# Shaping a nanobody against an aminoglycoside phosphotransferase

The target is an aminoglycoside phosphotransferase from Actinomycetes, possibly a single domain of it.

Target sequence: MTIPDTWSRAVWRREAAPAIPSVQVTGGHMTSDGTRHHADYVGDSLWVVDYLPGRQLTREQATAAMRIAVAPERLEVDRWASLLGLTAAEARGFAELPVSA

Starting nanobody: DVQLVESGGGSVQAGGSLRLSCAASGRTSSIANAAWFRQAPGKEREFVVAIRVSDGVSSYADSVKGRFTISVDNAKDTVYLQMNSLKPEDTAVYYCAAIPSVITSSGNNLYWGLGTQVTVSS

Co-folded model of the target and the binder:
């Protein structure tokens, strides 16, 4: 399959810049285009991300967990991991678990 | 209120095998996710393997794929790490980590063991 056009290369070059991964929140459901992981609102201002199922997280923590899950390997994630009480290596390790079927 | 105790560490020659155990106890019941990490002297703690207990899905660091196997015995609340074809580079303190199934409203729901030493000599 040939690379179709400049759209593909332009998008990849722009995404290679140091950008914070985007996270979308709709109806108590938190997603990101770069991963199948998700977080869900569970009441009392708390969220649960699927790869950390035993932890109730603040919105800021759940956002950090989602950003780690979609972050490219070269992007430093230490600040987001520290919000979760984890090192970058620990957080990335748990995020390696695939989404449940 | 969960305690994790690792055991099974020791010294082996390169090519040997060891099986680590991580027993969970306390007021919290079953484990939802478990992981093994390791730390060699002068190095940062590194990821080895994680498992989701509900379906047994696991993910391994590239350096241990094909040599290490994680498993869980839910009846004993124990996580195992079978380490085969050990290399001197595997020398480290091995820590287990667990996320229990019981959710509290806040606080630390990620628990760590105190570690067990693995030494692999050439």
């Amino acid at each position: 399959m040939t690379i179709p056009d400049t759209w593909s290369r332009a998008v990849w070059r722009r995404e290679a810049a140091p950008a914070i991964p985007s996270v979308q929140v709709t109806g108590g459901h938190m997603t990101s285009d770069g991963t199948r992981h998700h977080a869900d609102y569970v009441g009392d201002s708390l969220w649960v991300v699927d790869y950390l199922p035993g932890r109730q997280l603040t919105r800021e923590q759940a956002t950090a967990a989602m950003r780690i899950a979609v972050a490219p390997e070269r992007l430093e994630v230490d600040r987001w991991a520290s919000l979760l009480g984890l090192t970058a290596a620990e957080a990335r390790g748990f995020a390696e678990l695939p989404v449940s079927a | 209120d969960v305690q994790l105790v690792e055991s099974g560490g020791g010294s082996v020659q390169a090519g040997g095998s060891l099986r680590l155990s991580c027993a969970a106890s306390g007021r919290t019941s079953s484990i939802a996710n478990a992981a093994w990490f390791r730390q060699a002297p002068g190095k940062e703690r590194e990821f080895v393997v994680a498992i989701r207990v509900s379906d047994g899905v696991s993910s391994y660091a590239d350096s241990v794929k094909g040599r290490f196997t994680i498993s869980v015995d839910n009846a004993k609340d124990t996580v195992y790490l079978q380490m085969n074809s050990l290399k001197p580079e595997d020398t480290a303190v091995y820590y287990c980590a667990a996320i229990p199934s019981v959710i509290t409203s806040s606080g630390n729901n990620l628990y760590w063991g105190l570690g067990t030493q693995v030494t692999v000599s050439s």

The site comprises a target loop around Y51 and P53, a helix bearing E90 and F94, and the following stretch through L97, P98 and S100. The nanobody meets it with its binding loops (CDR1, CDR2 and CDR3) and part of its framework. Numbering is sequential along each chain, with no antibody scheme applied. All structures here are computed, and each outcome is a prediction from the modeled interface, not a measurement.

## CDR2 and CDR3 along the site

Problem: What does S59G + S105G, in CDR2 and CDR3, do to the starting design?

Solution: The candidate ranks about the same, so the start remains the current lead. Binder S59 rests against target E96, which glycine only grazes, and position 105 has no lasting contact either way. The serine's packing seems dispensable here.

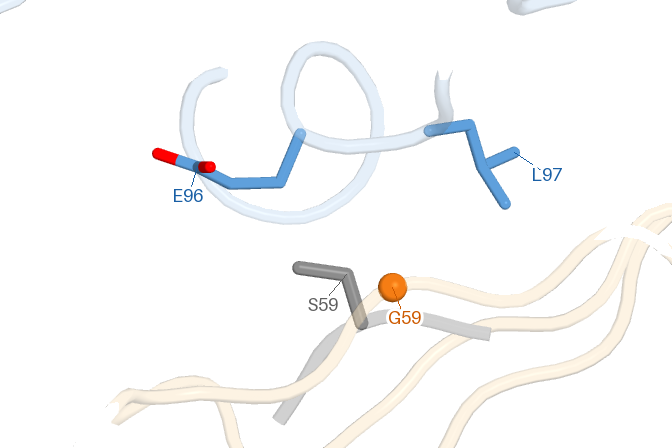
S59G is shown with the old side chain in gray, the new in orange, and target E96 and L97 in blue. Dashes in these pictures mark polar contacts in a single prediction; the discussion ignores those that don't recur across predictions.

Problem: How does V57G + I99M, in the same loops, fare?

Solution: Computed binding goes up, and both substitutions are kept. Glycine gives up valine's packing against target P98. Methionine retains target L52 and F94 but leaves G54, while binder R52 loses its hydrogen bond to target S100. Flexible methionine may fit the hydrophobic patch better, but these contacts do not explain the gain.

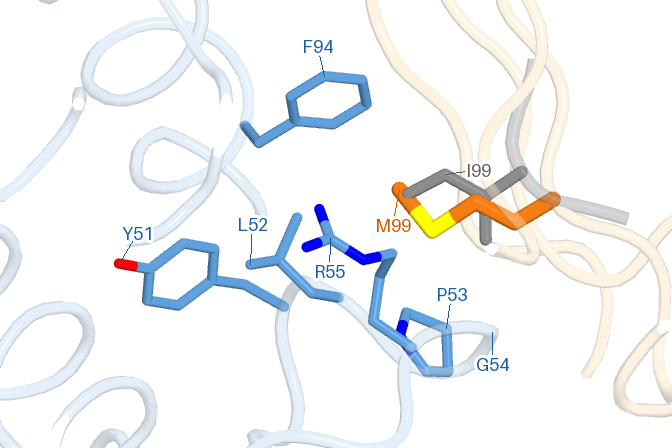
I99M appears with target L52, P53, G54 and F94.

Problem: What follows from R52L + S59T in CDR2?

Solution: It ranks far worse. In the current lead, R52 and S59 hydrogen-bond to the target backbone at P98 and E96, respectively. The candidate cannot be placed reliably. Leucine's side chain donates no hydrogen bond, a plausible cause, though threonine may contribute.

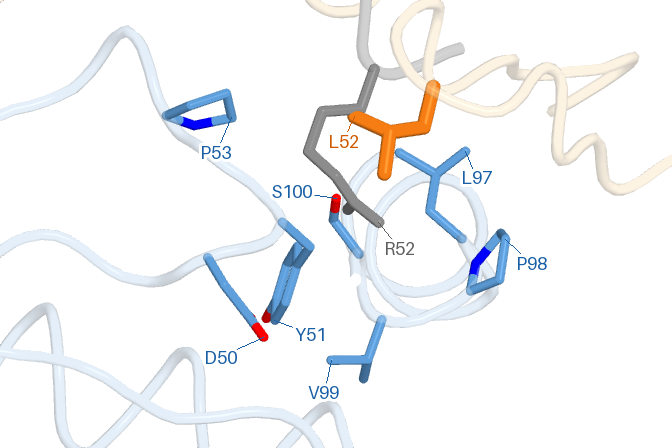
R52L is shown near target L97, P98 and S100.

Problem: Does S58T in CDR2 change anything?

Solution: Computed binding holds roughly steady, and the substitution is not kept. Both residues merely brush target L97 and P98, so the added methyl probably finds little to do.

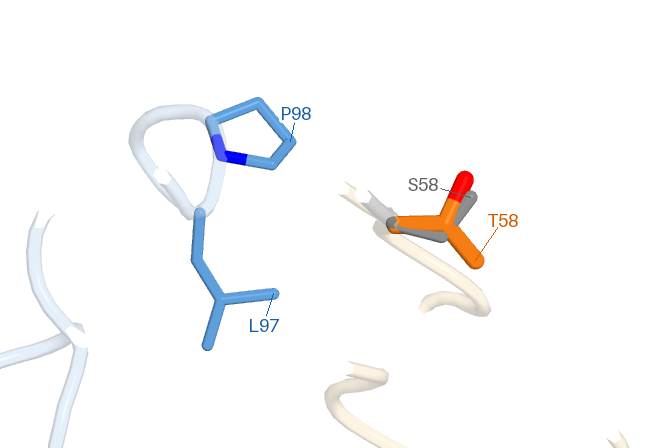
S58T appears beside target L97 and P98.

Problem: What happens with A50K in CDR2?

Solution: Computed binding goes down sharply. The small alanine sits against target L97, whereas lysine yields no dependable complex. A long, charged side chain probably suits this hydrophobic contact poorly.

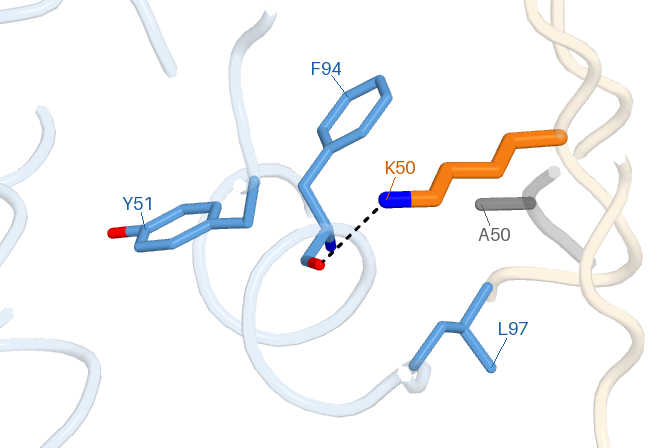
A50K is shown with target Y51, F94 and L97.

## Around target P53 and P98

Problem: Where does N33Q + P100L, in CDR1 and CDR3, rank?

Solution: It ranks better and becomes the current lead. Glutamine preserves asparagine's hydrogen bond to the target Y51 backbone and its contact with P53, and also reaches L97. Binder L100 makes no persistent contact, where proline grazed target G54, but binder N109 gains a hydrogen bond to the P53 backbone. Longer reach, a reshaped CDR3 or both could be responsible.

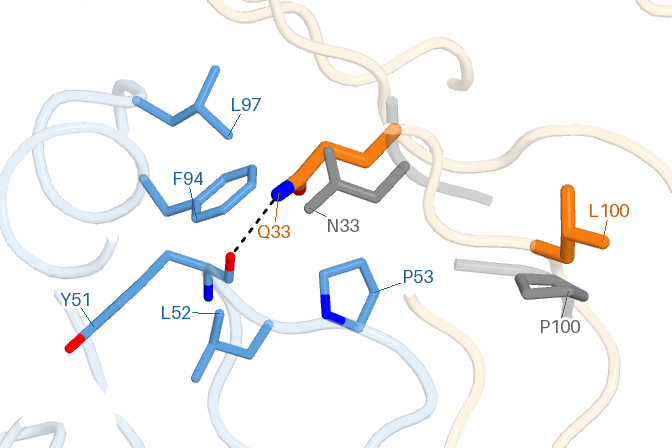
N33Q + P100L appears with target Y51, P53 and L97.

Problem: What is the effect of R52Y + G57S in CDR2?

Solution: The pair ranks far worse. Tyrosine still lies against target S100 but lacks arginine's hydrogen bond to the P98 backbone. Serine, like glycine, only skims P98. The larger contact change is at 52, though the pair cannot separate the causes.

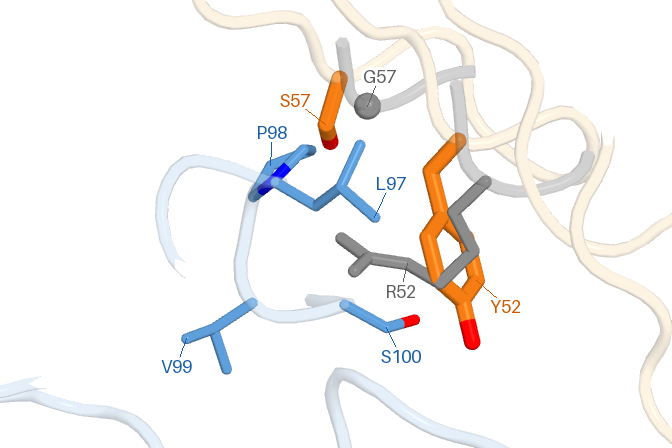
R52Y + G57S is shown beside target L97 through S100.

Problem: How does Q33Y + R52G, spanning CDR1 and CDR2, compare?

Solution: Computed binding goes far down, with no trustworthy placement. Both original side chains hydrogen-bond to the target backbone, at Y51 and P98, so the candidate may lose anchors in both loops.

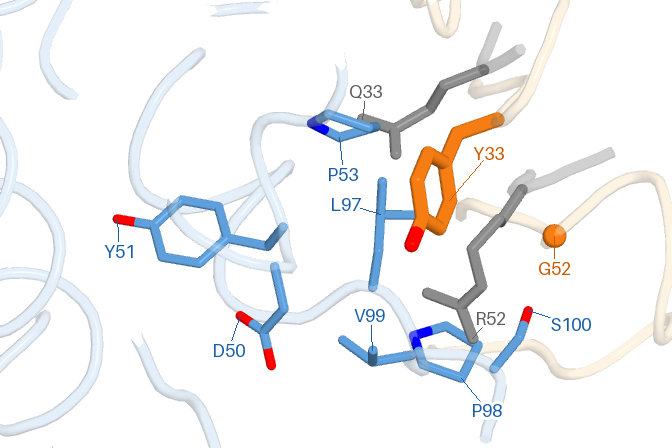
Q33Y + R52G appears with target Y51, P53, P98 and S100.

Problem: What does M99W do in CDR3?

Solution: It ranks worse. Methionine nestles against target L52, P53 and F94, and tryptophan trades P53 for R55. Binder N109 also loses its bond to P53, and binder L110 its contact with F94. The bulky ring seems to disturb the surrounding loop.

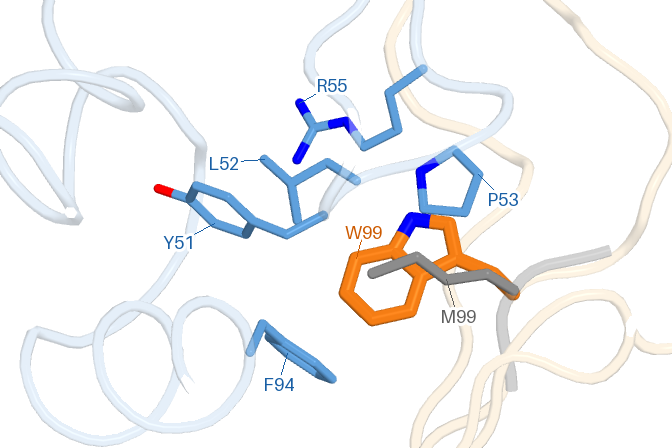
M99W is shown among target L52, P53, R55 and F94.

Problem: What comes of Q33Y + S58T, in CDR1 and CDR2?

Solution: This candidate ranks far worse, and its position on the target is uncertain. S58T was neutral in an earlier lead, so suspicion falls on tyrosine, which may not fit where glutamine meets target Y51, P53 and L97.

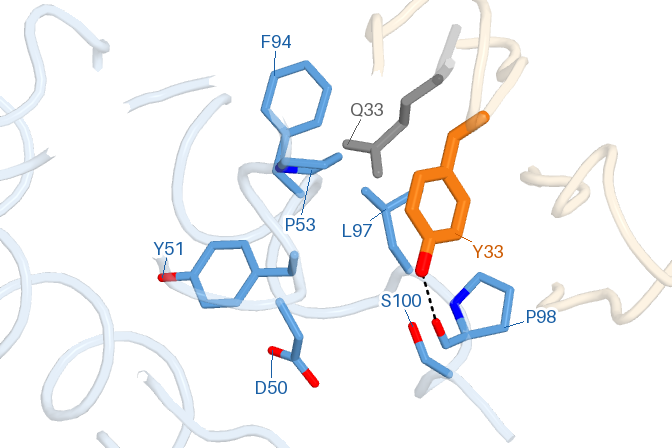
Q33Y appears near target Y51, P53 and L97.

Problem: How does CDR2 respond to D55Y + S59Y?

Solution: Computed binding goes down steeply. Binder D55 only skirts target S100 and A101, while S59 bonds to the E96 backbone. The rings may crowd this edge, but there is no reliable complex to confirm it.

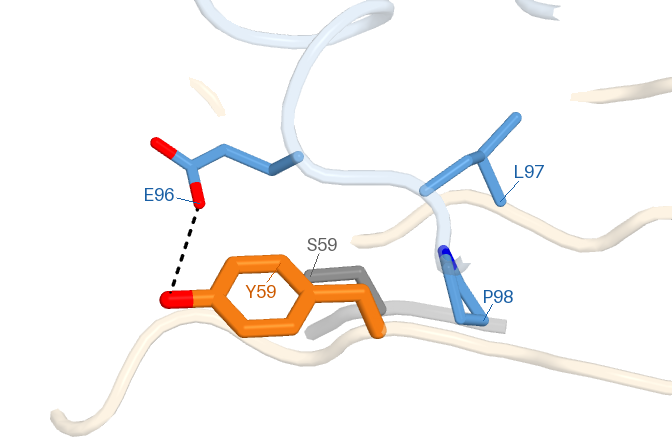
S59Y is shown with target E96, L97 and P98.

Problem: What about Q33N + M99L, in CDR1 and CDR3?

Solution: It ranks worse. Asparagine keeps target L97 but here loses the Y51 hydrogen bond and the P53 contact. Leucine keeps target L52 and F94 but also leaves P53. Shorter side chains may grip this target loop less fully.

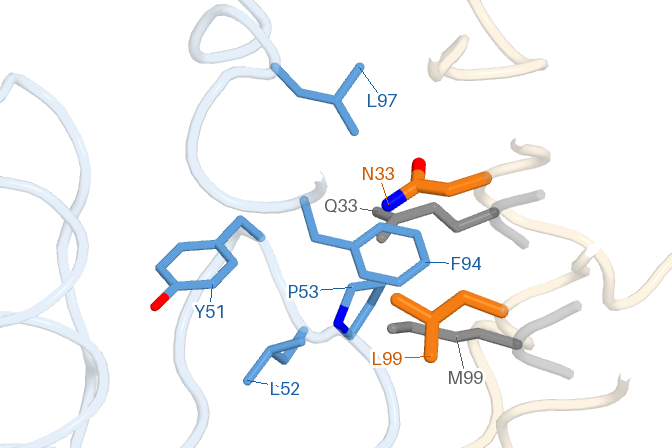
Q33N + M99L appears with target Y51, L52, P53 and F94.

Problem: What does R52Y in CDR2 do alone?

Solution: It ranks far worse. Tyrosine retains the target P98 hydrogen bond and S100 contact and adds packing against L97 and P98. Elsewhere, binder Q33 gains target F94 while binder N109 loses its bond to P53. These contacts hardly explain so large a drop, so arginine's charge or flexibility may matter.

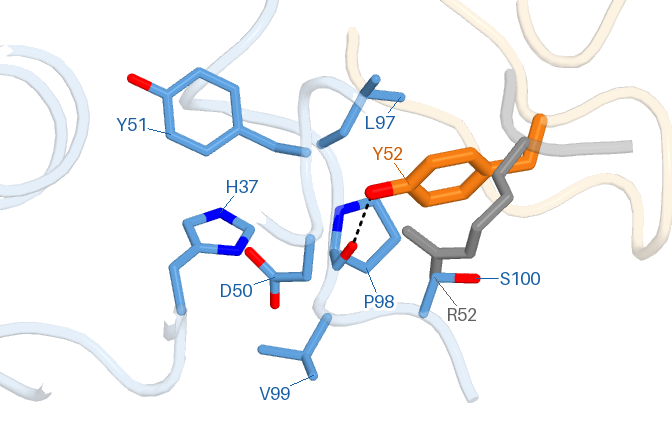
R52Y is shown with target D50, L97, P98 and S100.

Problem: How does Q33Y + M99L, in CDR1 and CDR3, turn out?

Solution: Computed binding goes down a long way, and no convincing complex emerges. Both replaced residues lean on target P53. Leucine did less harm alongside N33, which again suggests that tyrosine fits poorly at 33.

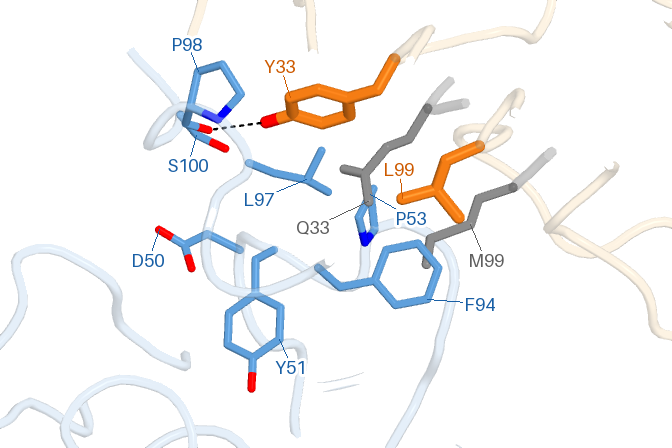
Q33Y + M99L appears near target Y51, P53, F94 and L97.

## The CDR2 edge and CDR1

Problem: Where does G57N + S59N in CDR2 land?

Solution: It ranks far worse, without a dependable placement. Binder G57 lies lightly against target L97 and P98, and S59 bonds to the E96 backbone. Larger amides might crowd this stretch or alter the loop's shape.

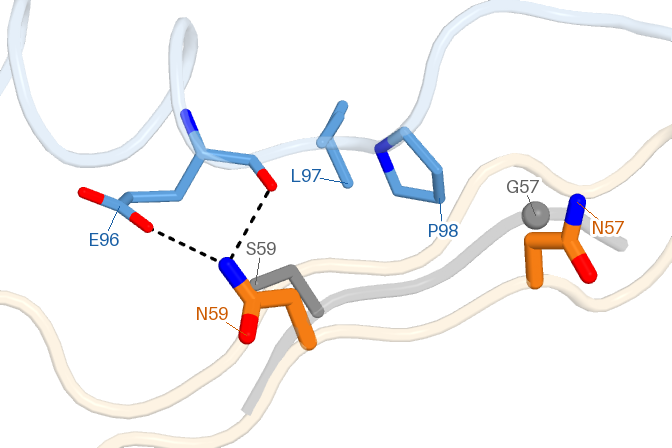
G57N + S59N is shown beside target E96, L97 and P98.

Problem: What results from D55H + S59N, also in CDR2?

Solution: Computed binding goes down heavily, and the new contacts cannot be trusted. Binder D55 hardly meets the target, so disturbing the bond from S59 to target E96 is one possible cause. Losing aspartate's influence on the loop is another.

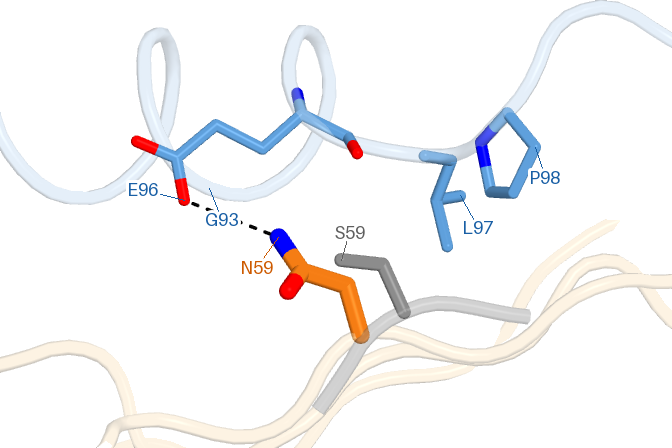
S59N appears with target G93, E96 and L97.

Problem: What does A34V do in CDR1?

Solution: It ranks far better and becomes the current lead. Neither residue makes sustained target contact, yet binder A32 now meets target P53, Q33 reaches target F94, and N109 hydrogen-bonds to target R55. Binder F37 leaves F94, and binder R45 loses its salt bridge with target E90. Valine may fill space within the nanobody and reposition its loops.

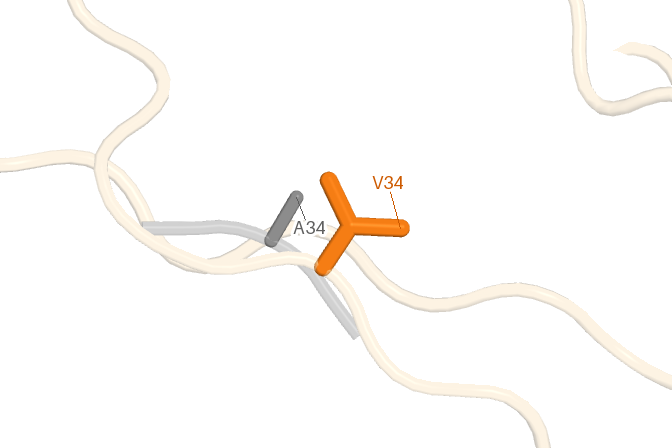
A34V is shown with no target residue close enough to draw.

Problem: How does D55G + S58A in CDR2 perform?

Solution: It ranks far worse. Position 55 loses its faint contact with target S100, and 58 its faint contact with L97. Binder R45 regains the E90 salt bridge, and R52 gains L97. The contacts leave the drop unexplained, though the original polar residues may support CDR2's shape.

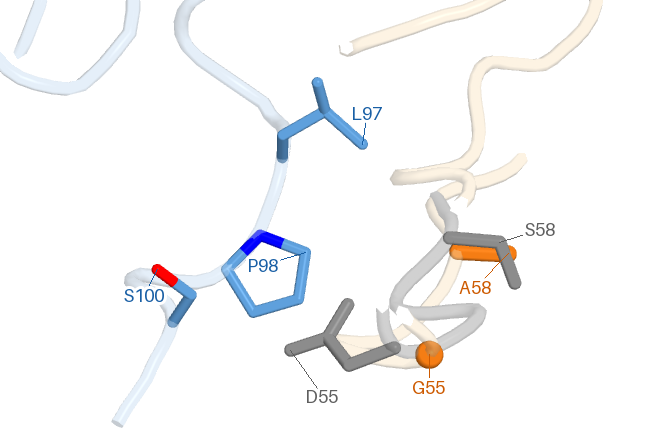
D55G + S58A appears with target L97, P98 and S100.

## The whole interface

The best design carries N33Q + A34V + V57G + I99M + P100L. It ranks far better than the start, and its interface is predicted with confidence.

Final nanobody: DVQLVESGGGSVQAGGSLRLSCAASGRTSSIAQVAWFRQAPGKEREFVVAIRVSDGGSSYADSVKGRFTISVDNAKDTVYLQMNSLKPEDTAVYYCAAMLSVITSSGNNLYWGLGTQVTVSS

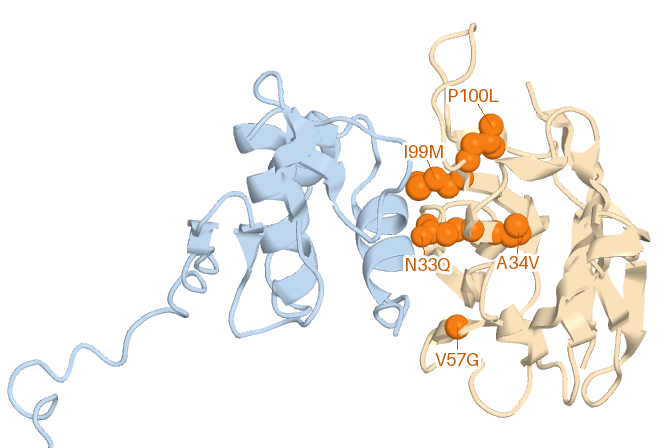
The final complex shows the target in pale blue, the binder in pale orange, and side chains that differ from the start as orange spheres.

The predictions favor a binder that covers the target's hydrophobic L52, P53, F94 and L97 while hydrogen-bonding to nearby backbone. On the binder, Q33 supplies a long amide for target Y51, R52 reaches P98, S59 meets E96, and N109 engages P53 and R55. The nonpolar surface comes from small A35 and A50, flexible M99, L110 and the framework aromatics F37, F47 and W112. Valine is preferred at 34, probably as internal support.

They disfavor replacing R52, lysine at 50, tryptophan at 99 and, on evidence from pairs, tyrosine at 33. Paired substitutions also suggest keeping 57 and 59 small and leaving D55 alone. The salt bridge to target E90 appears optional, and added contacts alone do not ensure better computed binding.